Nanobody variants against a Sulfuricurvum plasmid stabilization protein

The starting design is a 121-residue nanobody (VHH), modelled against a plasmid stabilization protein from Sulfuricurvum with all three CDRs and part of its framework on the target surface. All structures and binding effects here come from computer modelling, not from measurement.

Target sequence: MPHNIVYLEHAYTDLEIILDHIAEDSPSRAVEYLEFLKNGISKLSDFPHLGVMCKRKHIRRECRVLIIENYLVFYKIDEIVPTVIIGRVLHRSINYKTKKLF

Starting nanobody: EVQLVESGGRLVRTGGSLRLSCAASGDTSSIQLVGWFRQAPGKEREVVAEIIWIDGDTWHADFVKGRFTISRDNAKNTVYLQMNSLKPEDTAVYYCAAAARGRSGHYDPHWGQGTQVTVSS

Backbone model:
């Protein structure tokens, strides 16, 4: 069974902020980029271990990070109910070490 | 583009062993991760094991842990699945697949055609 992908509320909010920021210049490019990000995240359904472990980013949390261009996708895996849980989608410039990830 | 060819599937008895091979060709430098997957009749495809291309880190699903081992021969661009202590419930078509860096800037999947493994009682 491929892993289901579940976006937590904060991850939805992150994606809306990214969409709104791009849409100020170009609404059509904002939609295209959101689809691009979601498509990249969707690869975790078959490849849940594609992201690097958070400890390799010096983050003391049980999580993984998928890098899509300048965005970091913070997620974790539930192997019992095969699910990838998306906690945050943050631009690499943000100080993510001080933020709640899940 | 990346191409994958599985081989090694056959009929084996319960408790037996089998080694599957997944030969990668084409733009293999773009590969980030290779996984073994299986699909039994009437069931959804499931991930069995994954190996990170650059550092060799591996992961195995709990239902095969201690019995199956994923590995890689870098010189041959080949990923293996060593299957020991086989059970009838391991009967499936086994696929290898790679997540490879595409021109789009994120990873694209490349699937092999599959190899049949049948475990008799």
């Amino acid at each position: 069974m491929p892993h289901n992908i579940v976006y937590l509320e904060h991850a939805y909010t992150d994606l809306e902020i990214i969409l709104d920021h791009i849409a100020e210049d170009s609404p059509s490019r904002a939609v295209e980029y959101l689809e691009f990000l979601k498509n990249g995240i969707s690869k975790l359904s078959d490849f849940p271990h594609l992201g690097v472990m958070c400890k390799r980013k010096h983050i003391r949390r049980e999580c993984r990070v998928l890098i899509i261009e300048n965005y970091l996708v913070f997620y974790k895996i539930d192997e019992i109910v095969p699910t990838v849980i998306i906690g945050r989608v943050l631009h690499r410039s943000i100080n993510y070490k001080t933020k709640k990830l899940f | 583009e990346v191409q994958l060819v599985e081989s090694g599937g056959r009929l084996v008895r319960t408790g037996g062993s089998l080694r599957l091979s997944c030969a990668a060709s084409g733009d293999t430098s773009s590969i980030q991760l290779v996984g073994w997957f299986r699909q039994a009749p009437g069931k959804e495809r499931e991930v069995v094991a994954e190996i990170i291309w650059i550092d060799g880190d591996t992961w195995h699903a709990d239902f095969v842990k201690g019995r199956f081992t994923i590995s890689r021969d870098n010189a041959k661009n080949t990923v293996y699945l060593q299957m020991n202590s086989l059970k009838p419930e391991d009967t499936a078509v086994y696929y290898c697949a790679a997540a490879a860096r595409g021109r789009s800037g994120h990873y694209d999947p490349h699937w092999g055609q599959g190899t049949q493994v049948t475990v008799s009682s």

Numbering is sequential along each chain and follows no antibody scheme. The nanobody sits over the target's loop from Phe47 to Leu50. Binder residues Leu33, Phe37, Glu50, Ala97, Ala99 and Pro109 surround target Phe47, while CDR3 extends along the helix carrying target Phe36 and Lys43. Salt bridges join binder Arg45 to target Asp46, binder Asp55 and Asp57 to target Arg56, and binder Asp108 to target Lys43. Each candidate makes one replacement in the running best, which is initially this design.

1. Glu50→Val, in CDR2, is expected to reduce affinity sharply. The glutamate lies against target Phe47 and Pro48 and hydrogen bonds to both the backbone and side chain of target His49. Valine is shorter and cannot make those bonds, which may be why the model finds no reliable placement for this candidate. The starting design remains the running best.

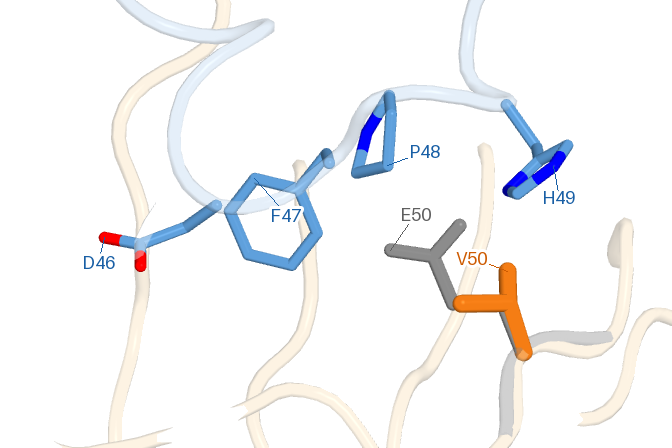
Glu50→Val is overlaid on the earlier pose, with the old side chain gray, the new one orange, and target Asp46, Phe47, Pro48 and His49 blue. Here and below, any dashes link polar atoms that lie close in one sampled model; the description keeps to bonds found in a majority of the models.

2. With Glu50→Trp, computed binding drops steeply. No trustworthy pose emerges, so the new contacts are unknown. Tryptophan offers plenty of packing surface but cannot reproduce a carboxylate's bonds to target His49. Since a small and a large hydrophobic residue both fare badly, those polar contacts probably matter, and Glu50 stays.

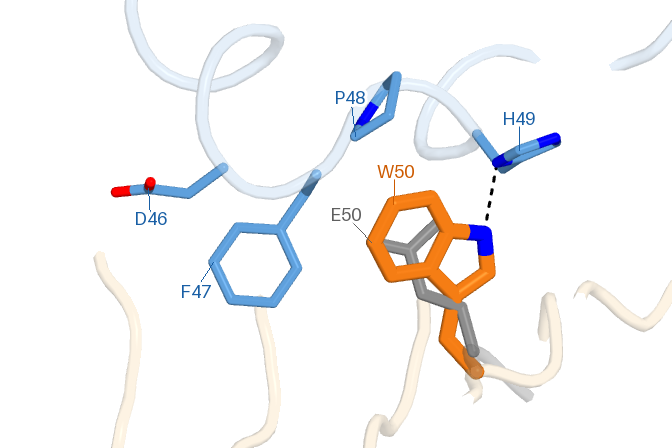
Glu50→Trp is shown beside target Asp46, Phe47, Pro48 and His49.

3. Ala97→Arg, at the base of CDR3, brings a large fall in computed binding. The alanine's methyl group rests on target Phe47, whereas the arginine candidate cannot be positioned with confidence. A long, charged side chain probably has no room among the residues enclosing that ring. Ala97 is retained.

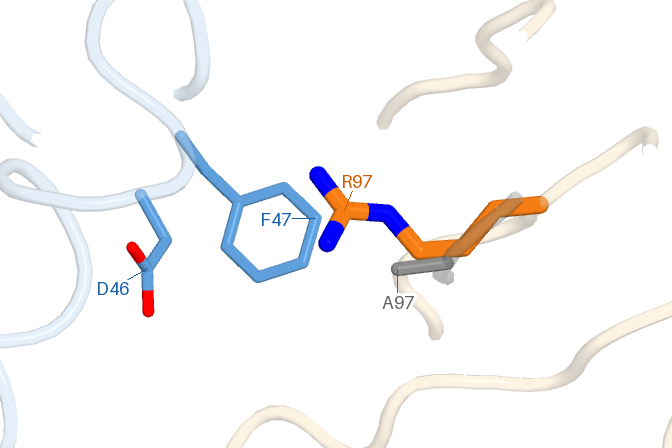
Ala97→Arg appears with target Asp46 and Phe47.

4. His106→Asn, in CDR3, is expected to enhance affinity greatly. Histidine contacts target Phe36, Asn39 and Gly40 and hydrogen bonds to Asn39. Asparagine instead packs against Phe36 and bonds to its backbone. Binder Tyr107 gains a hydrogen bond to the backbone of target Ile67 but loses its backbone bond to target Lys43. The salt bridge from binder Asp108 to Lys43 also goes, as does the contact of binder Gln32 with target Leu50. The smaller residue may let CDR3 settle better against the helix despite these losses. This candidate becomes the running best.

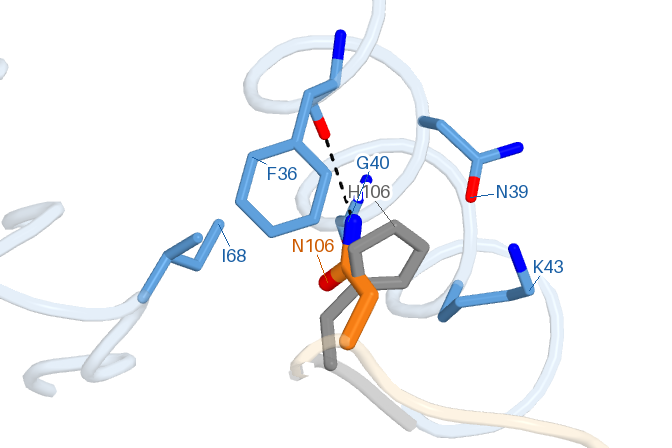
His106→Asn is shown among target Phe36, Asn39, Gly40, Lys43 and Ile68.

5. Next door in CDR3, Gly105→Ala sends computed binding far down. Both residues only graze target Phe36 and Glu69, so the contacts do not explain the result. The loop may need a backbone conformation that glycine adopts easily and alanine does not. Gly105 stays.

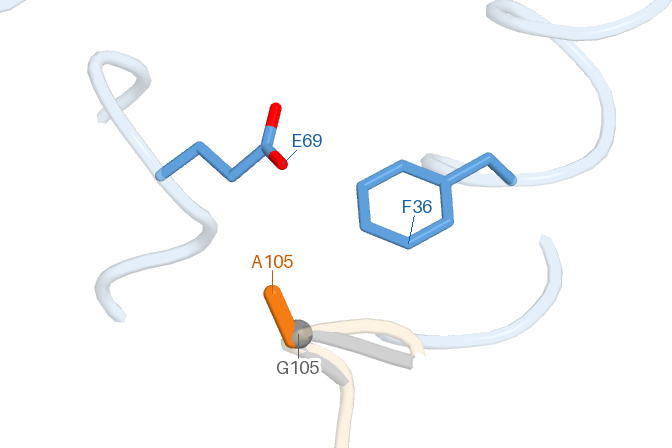
Gly105→Ala is drawn with target Phe36 and Glu69.

6. Asp55→Glu, in CDR2, leaves computed binding about the same. The charge is preserved, but the longer side chain simply rests against target Arg56 where aspartate forms a salt bridge. Meanwhile, the backbone of binder Tyr107 regains its bond to target Lys43. Either the changes offset each other or this bridge contributes little. The replacement is not carried forward.

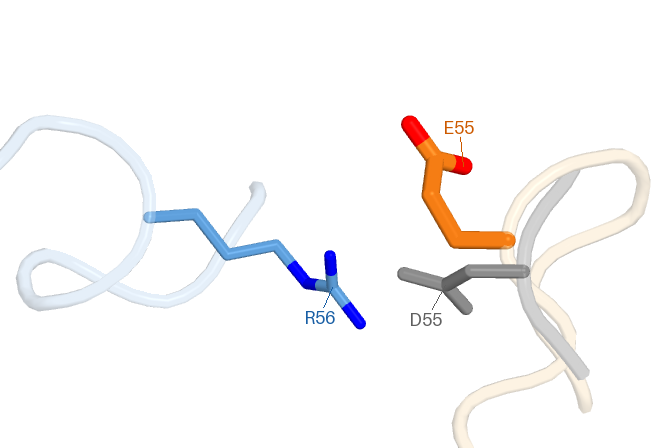
Asp55→Glu is shown next to target Arg56.

7. Gly105→Gln is expected to reduce affinity. Like glycine, glutamine makes only glancing contact with target Phe36 and Glu69, although binder Tyr107 picks up packing against target Lys43. Those contacts offer no clear cause. With both alanine and glutamine ranking below glycine, a backbone preference in CDR3 is plausible, and the running best is unchanged.

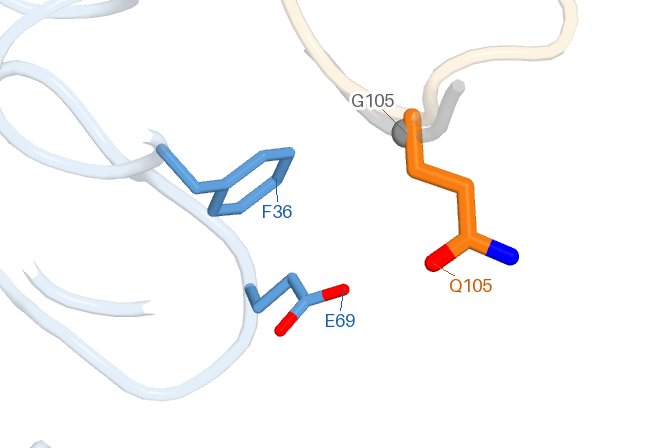
Gly105→Gln appears alongside target Phe36 and Glu69.

8. With Leu33→Ile, in CDR1, computed binding goes up. Both isomers pack against target Phe47, His49 and Leu50. Elsewhere, binder Trp59 loses its hydrogen bond to His49 and binder Pro109 loses contact with Phe47, so the contacts alone do not account for the gain. Isoleucine branches closer to the backbone and may fit this patch more snugly. Ile33 joins Asn106 in the running best.

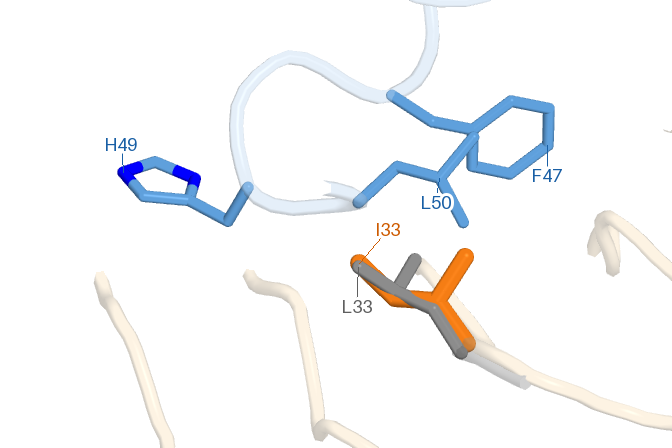
Leu33→Ile is shown against target Phe47, His49 and Leu50.

9. Arg103→Pro, in CDR3, makes no appreciable difference to predicted affinity. Neither residue keeps a consistent contact with the target. The loop apparently tolerates both the loss of a positive charge and a more constrained backbone at this position. The running best keeps Arg103.

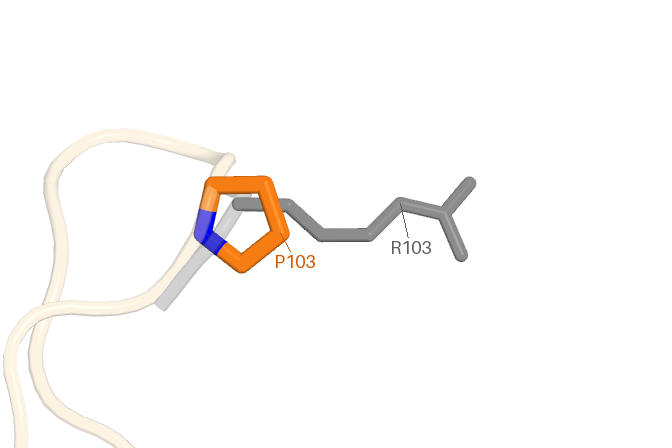
Arg103→Pro is shown with no target residue near enough to draw.

10. After Asn106→Gly, computed binding holds roughly level. Glycine gives up the hydrogen bond to the backbone of target Phe36 and hardly reaches that residue at all. This suggests that the gain in candidate 4 owes more to removing histidine than to any bond made by asparagine. Asn106 remains in place.

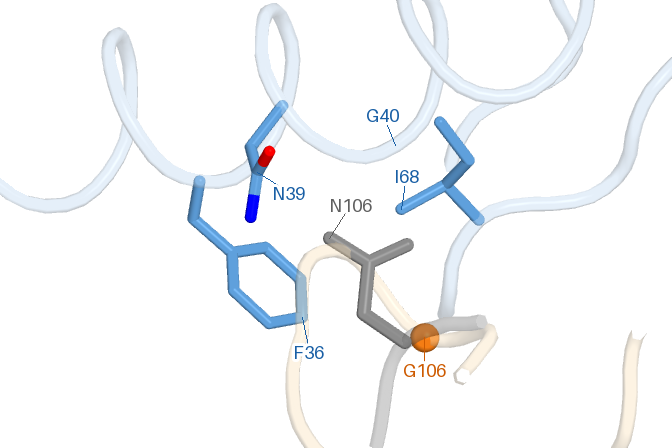
Asn106→Gly is drawn with target Phe36, Asn39, Gly40 and Ile68.

11. Ile52→Val, in CDR2, is expected to leave affinity essentially unchanged. Isoleucine just brushes target His49 and Arg64, and valine, one carbon smaller, brushes only His49. Trimming such a marginal contact seems to cost little. Ile52 is kept.

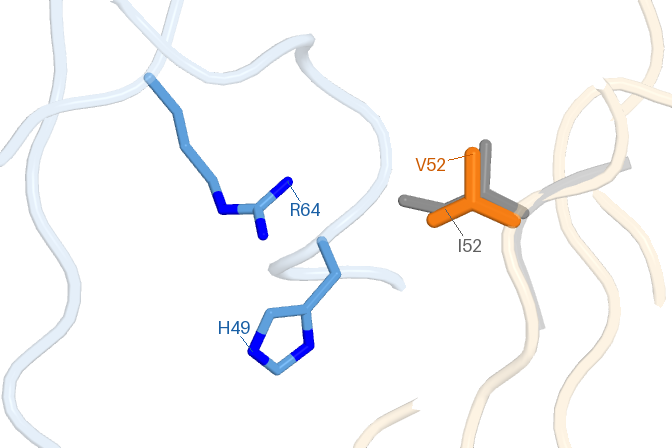
Ile52→Val appears near target His49 and Arg64.

12. For Tyr107→Phe, in CDR3, computed binding is much the same as before. Removing the hydroxyl removes the hydrogen bond to the backbone of target Ile67, but the ring still lies against target Lys43, Leu50 and Leu66. The ring's packing therefore appears to matter more than that bond. The running best retains tyrosine.

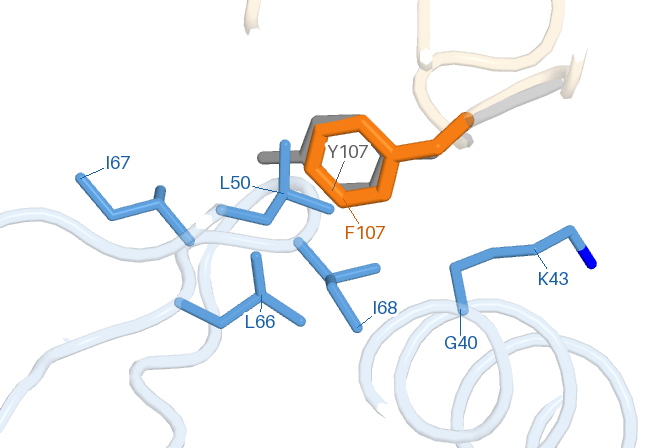
Tyr107→Phe is shown among target Gly40, Lys43, Leu50, Leu66, Ile67 and Ile68.

13. Ile52→Tyr takes computed binding down. Where isoleucine scarcely meets the target, tyrosine hydrogen bonds to the target backbone at His49, Leu50, Gly51 and Val52, packs against Leu50 and bonds to target Arg64. The added contacts do not explain a loss. Accommodating the ring or stripping water from these polar groups may cost more than the bonds return. Binder Ile52 stays.

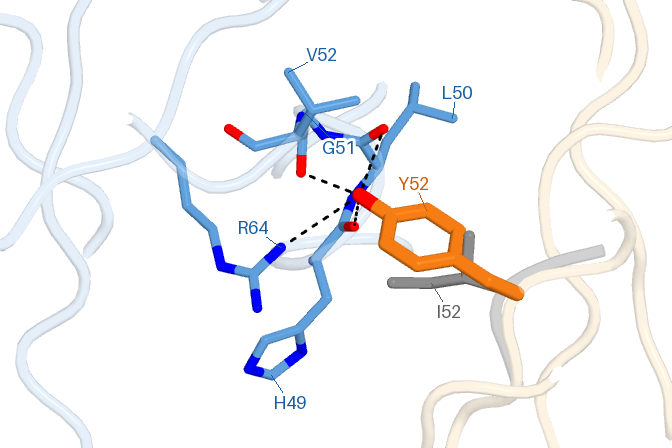
Ile52→Tyr is drawn with target His49, Leu50, Gly51, Val52 and Arg64.

14. Ala99→Ser, in CDR3, is expected to reduce affinity. Alanine touches both target Phe47 and Leu50, while serine keeps only Phe47, although binder Gln32 regains contact with Leu50. A hydroxyl is probably a poor match for these two hydrophobic side chains, which offer it no good hydrogen bond partner. The replacement is dropped.

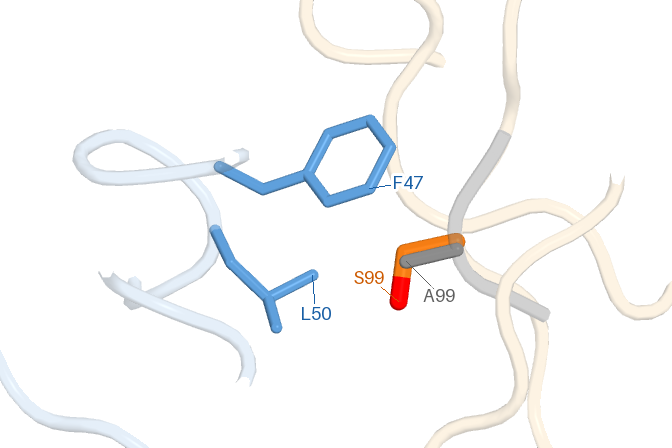
Ala99→Ser is shown beside target Phe47 and Leu50.

15. With Ile33→Met, in CDR1, computed binding falls a long way. Methionine still meets target Phe47 and Leu50 but loses the contact with target His49 that both leucine and isoleucine make. Hydrophobicity alone seems insufficient here, and a flexible, unbranched chain may fill the space less well. Ile33 is retained.

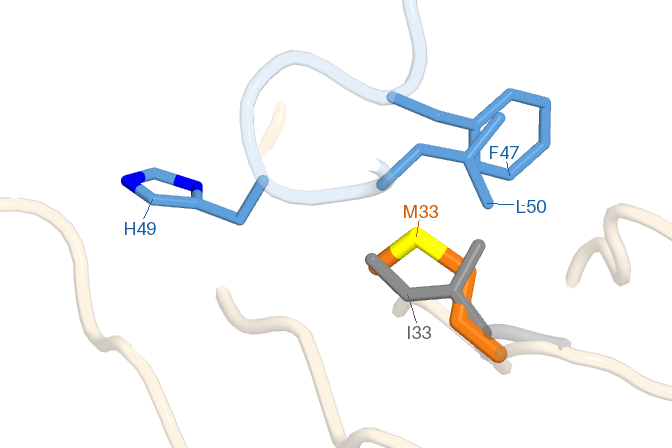
Ile33→Met appears with target Phe47, His49 and Leu50.

16. Gly102→Thr, in CDR3, is expected to enhance affinity. Neither residue has a lasting contact with the target, but the neighbours change. Binder Ser104 now packs against target Phe36, binder Gly105 forms a backbone-to-backbone hydrogen bond with target Glu69, and the backbone of binder Tyr107 bonds to target Lys43. Threonine probably acts indirectly, restricting the loop to a shape that presents these residues well. This candidate becomes the running best.

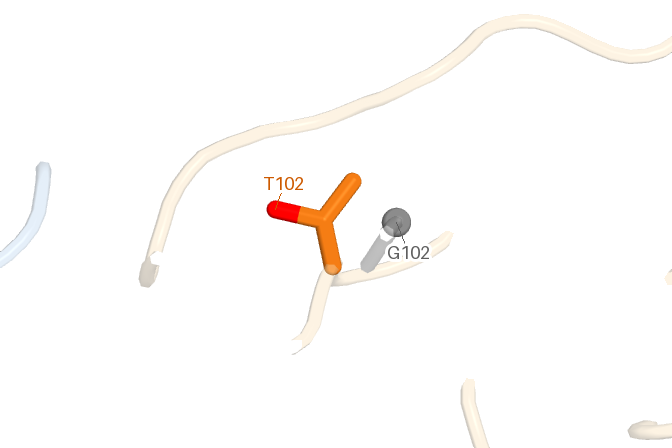
Gly102→Thr is shown without target residues, as none is close enough to draw.

17. Tyr107→Gln lowers computed binding severely. Tyrosine packs against target Leu50, Leu66 and Ile67 and makes hydrogen bonds with target Lys43 and Ile67, whereas glutamine holds no stable contact. Binder Glu50 also loses contact with target Pro48, binder Arg101 loses a bond to the Ile67 backbone, and binder Ser104 leaves target Phe36. Given that phenylalanine is tolerated, the aromatic ring likely anchors this part of CDR3. Tyr107 stays.

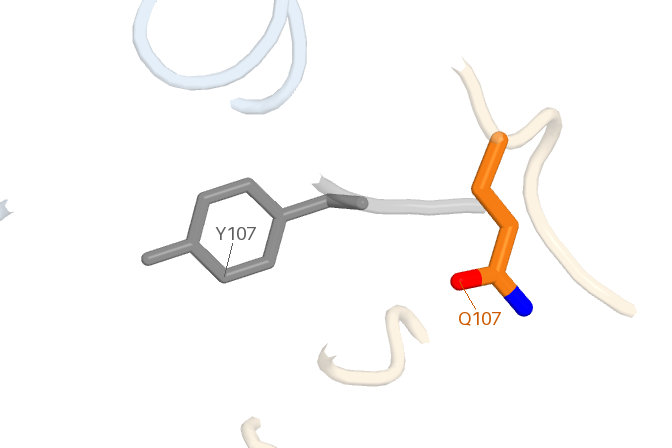
Tyr107→Gln is shown with the earlier binder overlaid on the new pose and no target residue within drawing range.

The best design overall is candidate 16, which carries Leu33→Ile, Gly102→Thr and His106→Asn. Its computed binding is far above that of the starting design, and its interface is predicted with confidence.

Final nanobody: EVQLVESGGRLVRTGGSLRLSCAASGDTSSIQIVGWFRQAPGKEREVVAEIIWIDGDTWHADFVKGRFTISRDNAKNTVYLQMNSLKPEDTAVYYCAAAARTRSGNYDPHWGQGTQVTVSS

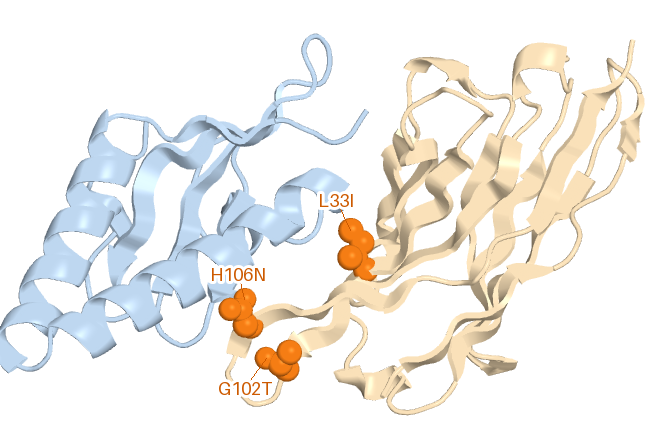
The whole final complex is shown with the target pale blue, the binder pale orange, and the side chains that differ from the start as orange spheres.

For this target, the predictions favor a binder that fits closely around target Phe47, His49 and Leu50. On the binder, that means a branched hydrophobic residue at position 33, with isoleucine the best of those tried, small nonpolar alanines at 97 and 99, and a glutamate at 50 to hydrogen bond with target His49. An aromatic ring at 107, either tyrosine or phenylalanine, covers target Leu50 and Leu66. Binder framework residues Phe37, Arg45 and Trp111 meet target Asp46 in both the starting and final models, though no candidate tests their contribution.

Along the rest of CDR3, the predictions favor threonine over glycine at 102, glycine at 105, and asparagine or glycine over histidine at 106, probably for reasons of loop shape and fit. Valine at 52, glutamate at 55 and proline at 103 are tolerated without benefit. The replacements to avoid, on these predictions, are hydrophobic residues at 50, a bulky charged residue at 97, a hydroxyl at 99, methionine at 33, an added side chain at 105, loss of the ring at 107, and tyrosine at 52, despite the hydrogen bonds it adds.